# A helical minibinder on the loops of a cystatin domain

## The site

One lysine gives this site much of its character. It is a positively charged side chain just past the glycine-rich start of the target, beside a surface built largely from loops and nonpolar residues. The target is a cystatin domain-containing protein from Eumetazoa. Cystatins are best known as inhibitors of papain-like cysteine proteases, which they grip through an N-terminal stretch and two hairpin loops.

Target sequence: MLRGGIGEVKPATPEVQELCNQLKADAEKHSGENYDEFVALEYKTQVVAGTNYFIKVCVGSESYIHLRVYQPLPHTKQPPQLSSCQMSKAKHDEISYF

The lysine is K10. Before it runs the N-terminal stretch, from M1 to E8. Beside it lies the first hairpin, with T45, V47, V48, A49, G50 and T51, and further along is the second, with L73, P74 and H75. The partner is an 81-residue helical minibinder.

Starting binder sequence: EKNIREILRSFRKWAMKTFKENGFDEEDAEYVVDQLEEDIREALAGMSEEEALEKLEDFIEEEKELIEEIIEQFKKQKASR

This is the structural model for those sequences.
Amino acid sequence: MLRGGIGEVKPATPEVQELCNQLKADAEKHSGENYDEFVALEYKTQVVAGTNYFIKVCVGSESYIHLRVYQPLPHTKQPPQLSSCQMSKAKHDEISYF
Amino acid sequence: EKNIREILRSFRKWAMKTFKENGFDEEDAEYVVDQLEEDIREALAGMSEEEALEKLEDFIEEEKELIEEIIEQFKKQKASR
Repeated sequence: MLRGGIGEVKPATPEVQELCNQLKADAEKHSGENYDEFVALEYKTQVVAGTNYFIKVCVGSESYIHLRVYQPLPHTKQPPQLSSCQMSKAKHDEISYF
Repeated sequence: EKNIREILRSFRKWAMKTFKENGFDEEDAEYVVDQLEEDIREALAGMSEEEALEKLEDFIEEEKELIEEIIEQFKKQKASR
């Protein structure tokens, strides 16, 4: 089952955490919240002309959000971009393709 | 009677050529193809060699369709700039 280029769920890595750190302010603007915690837990990727990341982030006790992040192709020299957020997620909510 | 390694190597050569013919530079093509190969390896994980060989052609065909979609995305990105 490879259609769409979506990978399996993987535990977050330091690289994924760094993506989240770069986009924390954008996520806060979206939600209107200030997050004291911003810890990536797990993620999926999708192969596109670049990479889409779908990341489960813990933002507090029993508080979770999912981020969609787009990393453009290397030639662009562009930083990752926050494509969208899903708020008010539960710990065990499966990361969806959104 | 090809083995999985030879089939994947052949796919990589074809994919790299296809991306480059459609405007990807070496770095971009490698970036995408490395991810596509990893997806195939993950899909084959845990399979016996016999099972993997049975499935591999189908996986490669799916990847070829995805490559066409990625190329279309790339062209749209260039057109919107």

Helices 2 and 3 of the binder make the contacts. On helix 2, D28 hydrogen-bonds to H75, Y31 and Q35 to T51, and E42 forms a salt bridge with K10. On helix 3, F59 and E63 lie against L2, I70 covers the first hairpin, and Q73 hydrogen-bonds to the backbone of A49.

Every structure and every outcome below comes from computation; nothing has been measured at the bench. Each step makes two swaps in the best design so far, called the parent, and is compared with it.

## The first hairpin under helices 2 and 3

Step 1 combines Y31S on helix 2 with I70W on helix 3, and it scores far below the parent. In the parent, Y31 rests on G50 and P74 and hydrogen-bonds to T51, while I70 covers V47, V48 and A49. The model cannot place either new side chain reliably, so there are no new contacts to read. A plausible inference is that serine is too small to replace tyrosine's contacts, but the share of each swap stays unknown. The parent is kept.

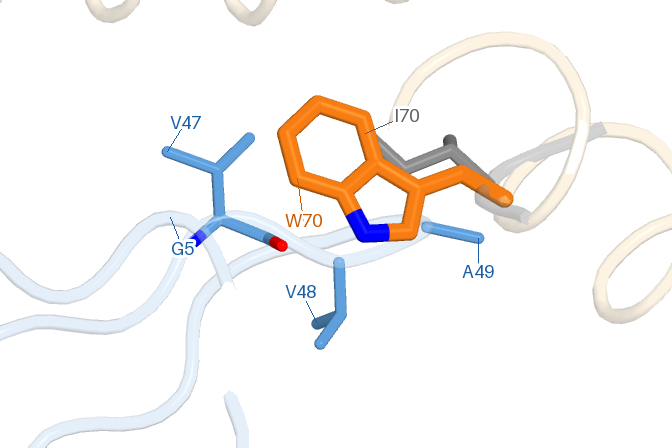
Close-up of I70W, with the variant laid onto the earlier design's pose: the old side chain is gray, the new one orange, and target residues G5, V47, V48 and A49 are blue. Throughout, dashed lines are the polar contacts of just the one model drawn; the description keeps to bonds found in a majority of the models.

Step 2 pairs L36F with A43G, both on helix 2. The calculation disfavors the pair, which scores below the parent. F36 still packs against V47, as L36 does. G43, however, only grazes L2, where A43 makes proper contact, probably because glycine has no side chain to offer. Q73 also loses its hydrogen bond to the backbone of A49, although F24 gains contact with L73. The starting design remains the parent.

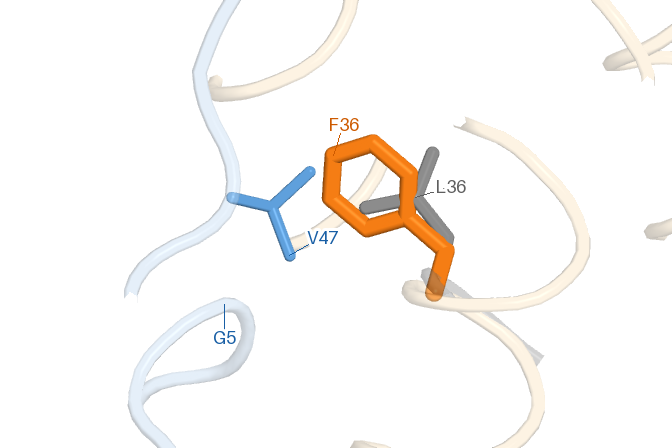
Close-up of L36F, with target residues G5 and V47.

## The lysine and the second hairpin

Step 3 brings in E42D on helix 2 and F59D on helix 3, and scores level with the parent. D42 keeps the salt bridge to K10, as expected of a side chain with the same negative charge, and neighboring E38 now forms one too. D59 loses the contact that F59 makes with L2. The added salt bridge may offset that loss, though the step cannot separate the two. Neither swap is carried forward.

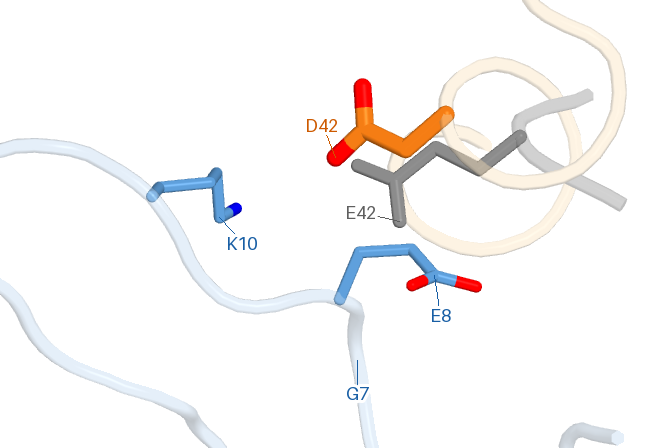
Close-up of E42D, with target residues G7, E8 and K10.

Step 4 joins D28G on helix 2 to E63Y on helix 3, and lands far below the parent. D28 packs on L73 and H75 and hydrogen-bonds to H75, both to its side chain and to its backbone. G28 keeps only a glancing touch, presumably because it has no acidic group to bond with. Y63 shifts from L2 to G4, and E27 loses P74. Nearby, D25 picks up a hydrogen bond to H75, which does not rescue the score. The parent stands.

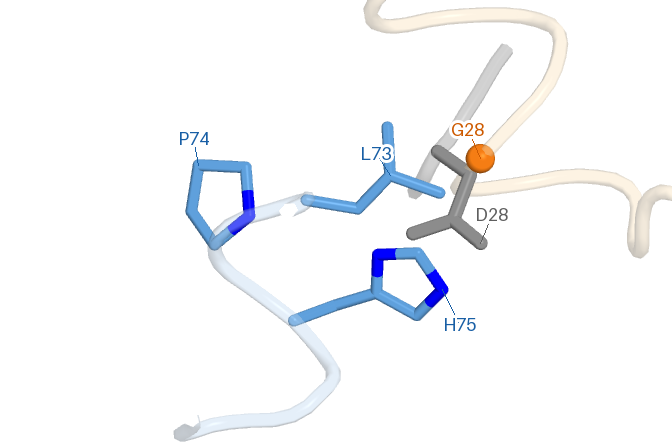
Close-up of D28G, with target residues L73, P74 and H75.

## The glycine-rich stretch

Step 5 introduces D39H on helix 2 and I71V on helix 3. The calculation favors it: the design scores above the parent and replaces it. D39 only brushes the target around L2, G5, G7 and V47. H39 hydrogen-bonds to the backbone of G5 and to T45, and packs on I6, G7 and V47. An uncharged or only partly charged ring seems to suit this corner better than a full negative charge. Residue 71 has no steady contact with the target before or after. Elsewhere, E38 gains a salt bridge with K10 and Q35 a hydrogen bond to the backbone of G50.

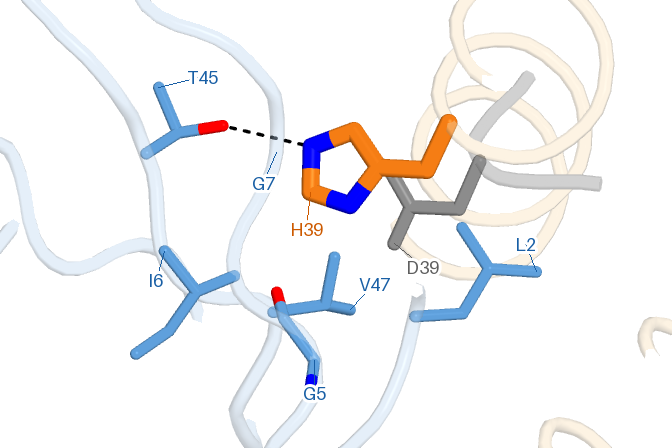
Close-up of D39H, with target residues L2, G5, I6, G7, T45 and V47.

Step 6 tests L36Y on helix 2 with F59K on helix 3, and the result is a tie with the new parent. Y36 still packs on V47, which is reasonable for a side chain with a large aromatic ring. K59 gives up L2, but E69 and I70 move onto that same leucine. Against this, A43 and E62 lose their contacts with L2, and H39 loses V47. Gains and losses appear to balance, and the parent does not change.

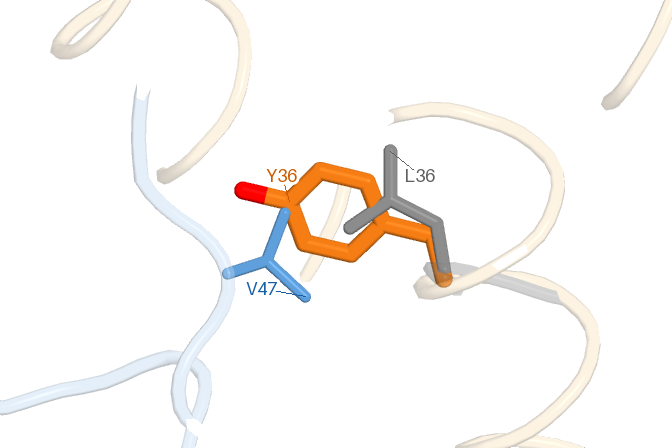
Close-up of L36Y, with target residue V47.

## Around the lysine

Step 7 couples E38D with E42K, both on helix 2, and scores below the parent. There, E42 packs on K10, forms a salt bridge with it and hydrogen-bonds to the backbone of E8. K42 puts a second positive charge next to K10, and the two probably repel. D38 also loses the salt bridge that E38 makes, so this part of the binder no longer offers the lysine a charged partner. The step is not carried forward.

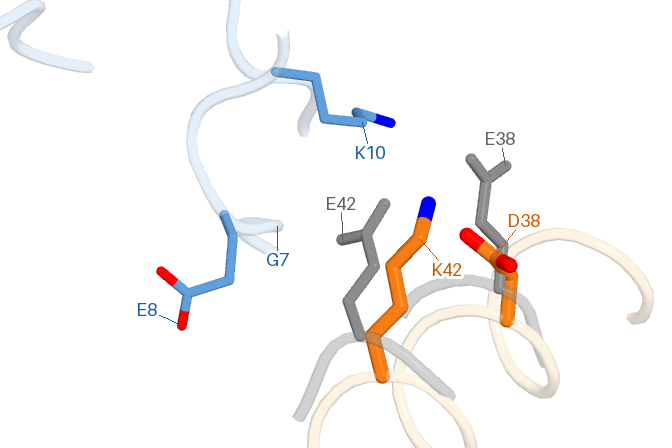
Close-up of E42K and E38D, with target residues G7, E8 and K10.

Step 8 moves to the hairpins with E27F on helix 2 and Q73S on helix 3, and it too is disfavored by the calculation. F27 barely meets P74, which E27 packs against. S73 loses the hydrogen bond from Q73 to the backbone of A49, perhaps because serine is the shorter side chain. Q35 also drops its bond to the backbone of G50. Which swap costs more is unclear, and the parent holds.

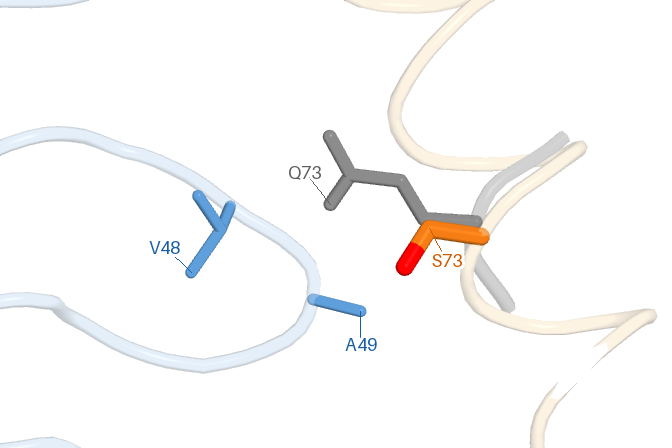
Close-up of Q73S, with target residues V48 and A49.

Step 9 sets E42R on helix 2 beside E62R on helix 3, and scores below the parent. R42 still packs on K10, but with a like charge in place of an opposite one, which likely works against it. R62 loses the hydrogen bond that E62 makes to the backbone of L2, and A43 and F59 lose contact with the same leucine. Both swaps are dropped.

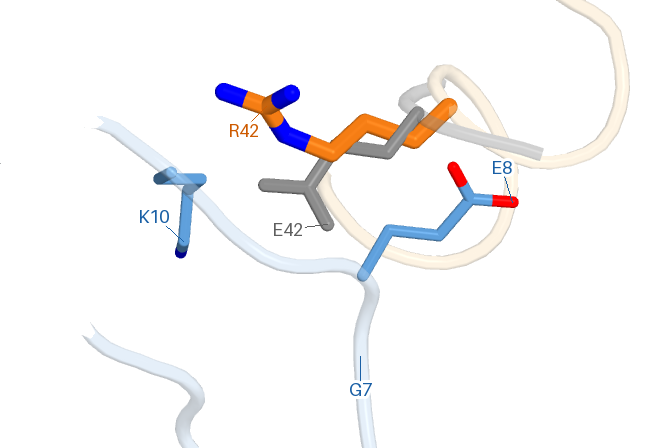
Close-up of E42R, with target residues G7, E8 and K10.

## Histidine 39 and its neighbors

Step 10 combines H39E on helix 2 with F59Y on helix 3, and falls far below the parent. Y59 keeps the contact with L2, so the visible damage lies elsewhere. E39 loses both hydrogen bonds, to the backbone of G5 and to T45, and merely skims the surface. The earlier D39 sits there just as loosely, which suggests that an acidic side chain finds little to pair with at this spot. E38 also loses its salt bridge with K10. The parent is unchanged.

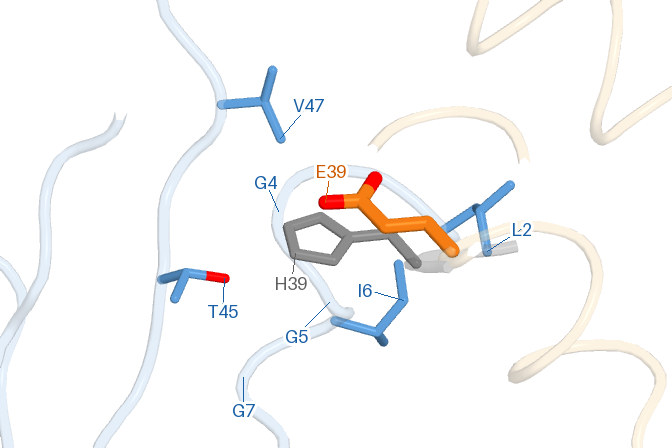
Close-up of H39E, with target residues L2, G4, G5, I6, G7, T45 and V47.

Step 11 changes F24L, in the loop before helix 2, and Q35D, on helix 2. It scores below the parent. F24 only grazes L73, and L24 does not reach the target steadily. D35 keeps V47 and the hydrogen bond to T51 but loses the one to the backbone of G50, perhaps because aspartate is shorter than glutamine. Y31 and Q77 each gain a contact on the first hairpin, without making up the difference. The parent stays.

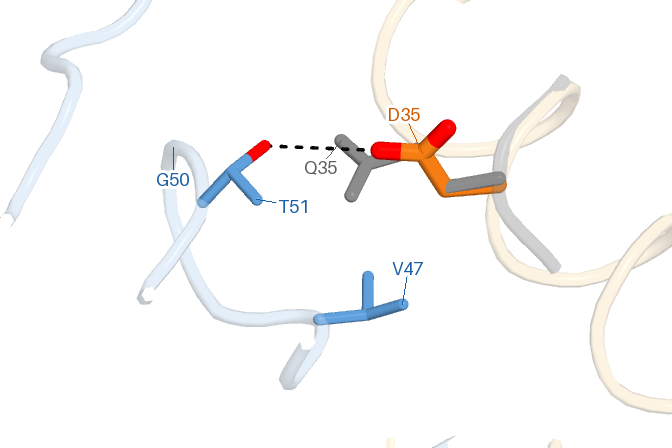
Close-up of Q35D, with target residues V47, G50 and T51.

Step 12 returns to the lysine with E42H on helix 2, alongside E62V on helix 3, and the design scores below the parent. H42 still packs on K10, but the salt bridge and the hydrogen bond to the backbone of E8 are gone. Histidine carries no negative charge, which probably explains part of the loss. V62 trades a hydrogen bond to the backbone of L2 for nonpolar contact with that residue. Neither swap is retained.

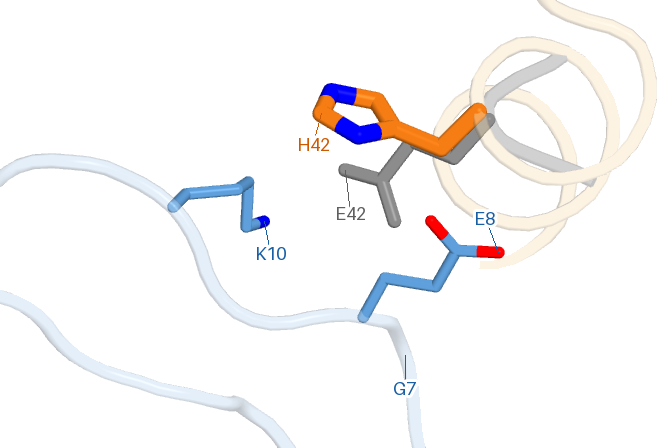
Close-up of E42H, with target residues G7, E8 and K10.

Step 13 tries H39L on helix 2 with Q73R on helix 3, and again the calculation places the design below the parent. L39 still packs on G5 and V47, yet the hydrogen bonds to the backbone of G5 and to T45 disappear, as they must with a purely nonpolar side chain. R73 loses the bond to the backbone of A49 and only brushes V48. With both positions weakened, the blame cannot be divided. The parent remains.

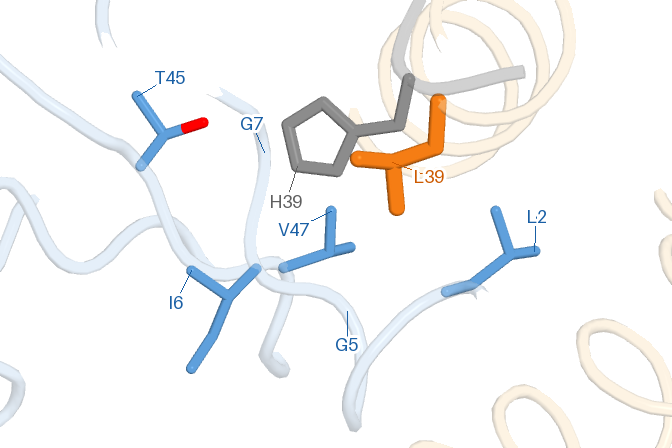
Close-up of H39L, with target residues L2, G5, I6, G7, T45 and V47.

## The second hairpin and the tip of the first

Step 14 places D28E and E38Y on helix 2, and scores far below the parent. E28 still packs on L73 and H75, but both hydrogen bonds to H75 vanish even though the acidic group is retained. Y38 hardly meets K10, and having no negative charge it presumably cannot replace the salt bridge made by E38. E27 also loses P74. The two swaps are not separated, and the parent is kept.

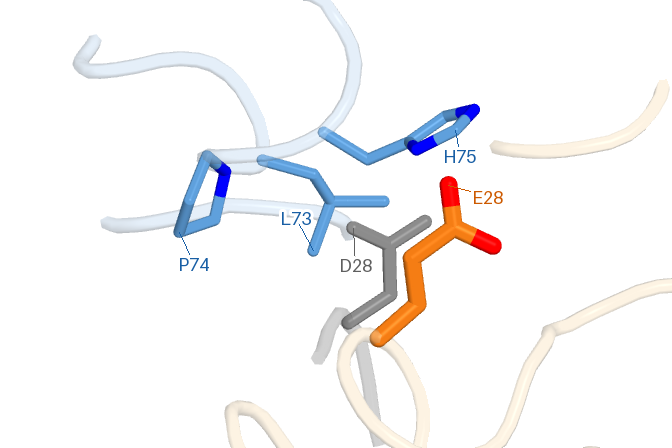
Close-up of D28E, with target residues L73, P74 and H75.

Step 15 pairs F24L in the loop with Q73M on helix 3, and ends level with the parent. M73 gives up the hydrogen bond to the backbone of A49 but packs on V48, a nonpolar match that may offset the loss. L24 again makes no steady contact, while Y31 reaches L73. The parent goes on as it is.

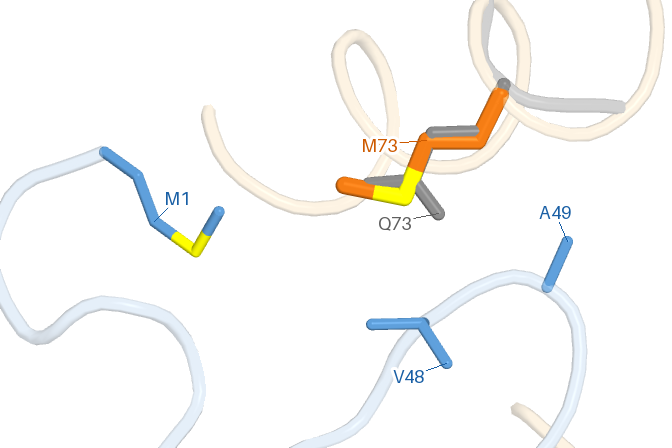
Close-up of Q73M, with target residues M1, V48 and A49.

## The lysine, the N-terminus and the valines

Step 16 combines E42D on helix 2 with F59Y on helix 3. It scores above the parent and takes its place. D42 holds the salt bridge and the packing on K10, as its like charge would suggest, but loses the hydrogen bond to the backbone of E8. Y59 touches M1 as well as L2. Elsewhere, H39 loses V47 and A43 loses L2, so the contacts do not fully explain the gain, and neither swap can claim it alone.

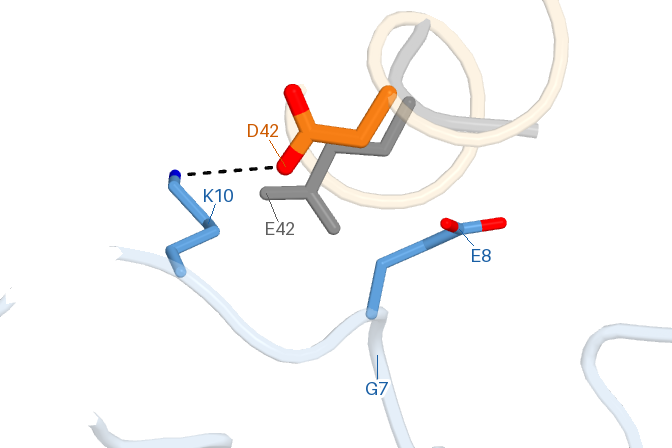
Close-up of E42D, with target residues G7, E8 and K10.

Step 17 makes E63N and L66H, both on helix 3, and the calculation favors the pair, which becomes the parent. L66 packs on G5. H66 packs on G4 and G5 and also hydrogen-bonds to the backbone of G4 and of V47, which a nonpolar leucine cannot do. N63 only grazes L2, where E63 packs. The new bonds are the likeliest source of the gain, although the two swaps arrive together.

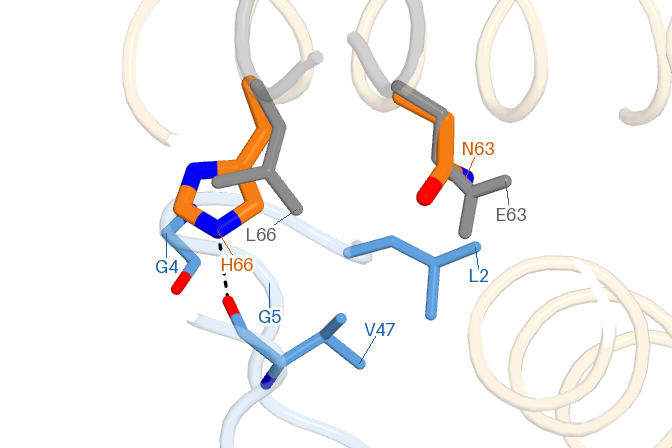
Close-up of L66H and E63N, with target residues L2, G4, G5 and V47.

Step 18 sets F24I in the loop beside V32W on helix 2, and scores far below the parent. W32 gains a good deal: it packs on V47, A49 and L73 and hydrogen-bonds to the backbone of V48. Yet I24 loses L73, D28 loses its bond to the backbone of H75, E62 loses its bond to the backbone of L2, and I70 loses A49. The bulky tryptophan may disturb its neighbors more than it helps. The parent stands.

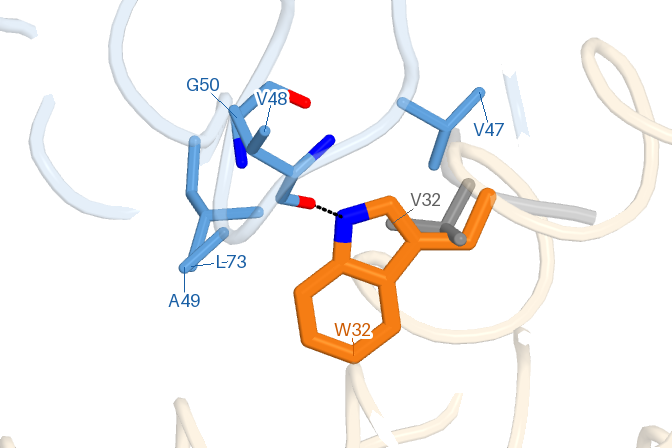
Close-up of V32W, with target residues V47, V48, A49, G50 and L73.

## The best design and what this target wants

The design from step 17 is the overall best, predicted to be far better than the start. It carries D39H, I71V, E42D, F59Y, E63N and L66H.

Final binder sequence: EKNIREILRSFRKWAMKTFKENGFDEEDAEYVVDQLEEHIRDALAGMSEEEALEKLEDYIEENKEHIEEIVEQFKKQKASR

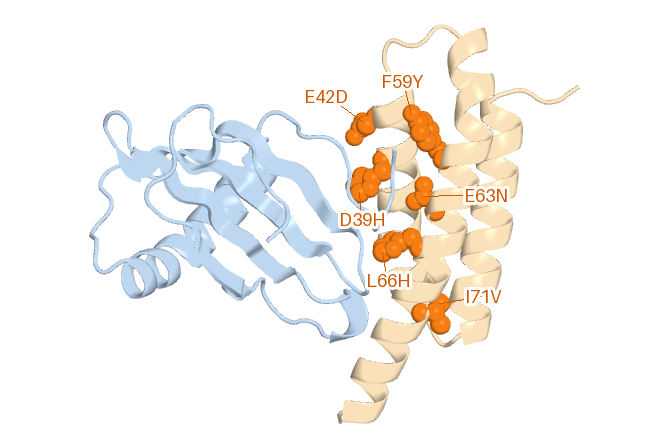
The whole final complex, with the target pale blue, the binder pale orange, and the side chains that differ from the start shown as orange spheres.

The predictions favor a binder that gives K10 a negative partner. At position 42, glutamate and aspartate both keep the salt bridge, while every design with lysine, arginine or histidine there scores lower. E38 adds a second acid nearby.

Along the glycine-rich stretch, the predictions favor side chains that can hydrogen-bond to exposed backbone. H39 does so at G5 and H66 at G4 and V47. At position 39, aspartate, glutamate and leucine all come with lower scores than histidine. The case for H66 rests on a single step shared with E63N.

At the second hairpin, D28 is best left alone: glycine and glutamate both lose its hydrogen bonds to H75, and both steps fall far. On the first hairpin, Q35 and Y31 hydrogen-bond to T51 and I70 covers the valines, but each was varied only once, in company. Position 73 seems to want either a hydrogen bond to A49 or nonpolar contact with V48, since methionine holds level while serine and arginine do not.

Position 59 is more forgiving. Aspartate and lysine there tie with phenylalanine, and tyrosine appears in both a strong and a poor design, so its partners probably matter more.

What to avoid, on these predictions, is positive charge beside K10, acidic or purely nonpolar side chains at position 39, and large aromatics forced in beside the first hairpin, where the two tryptophan designs both fall far. Since every step changes two residues, these remain lessons about combinations, to be tested one swap at a time.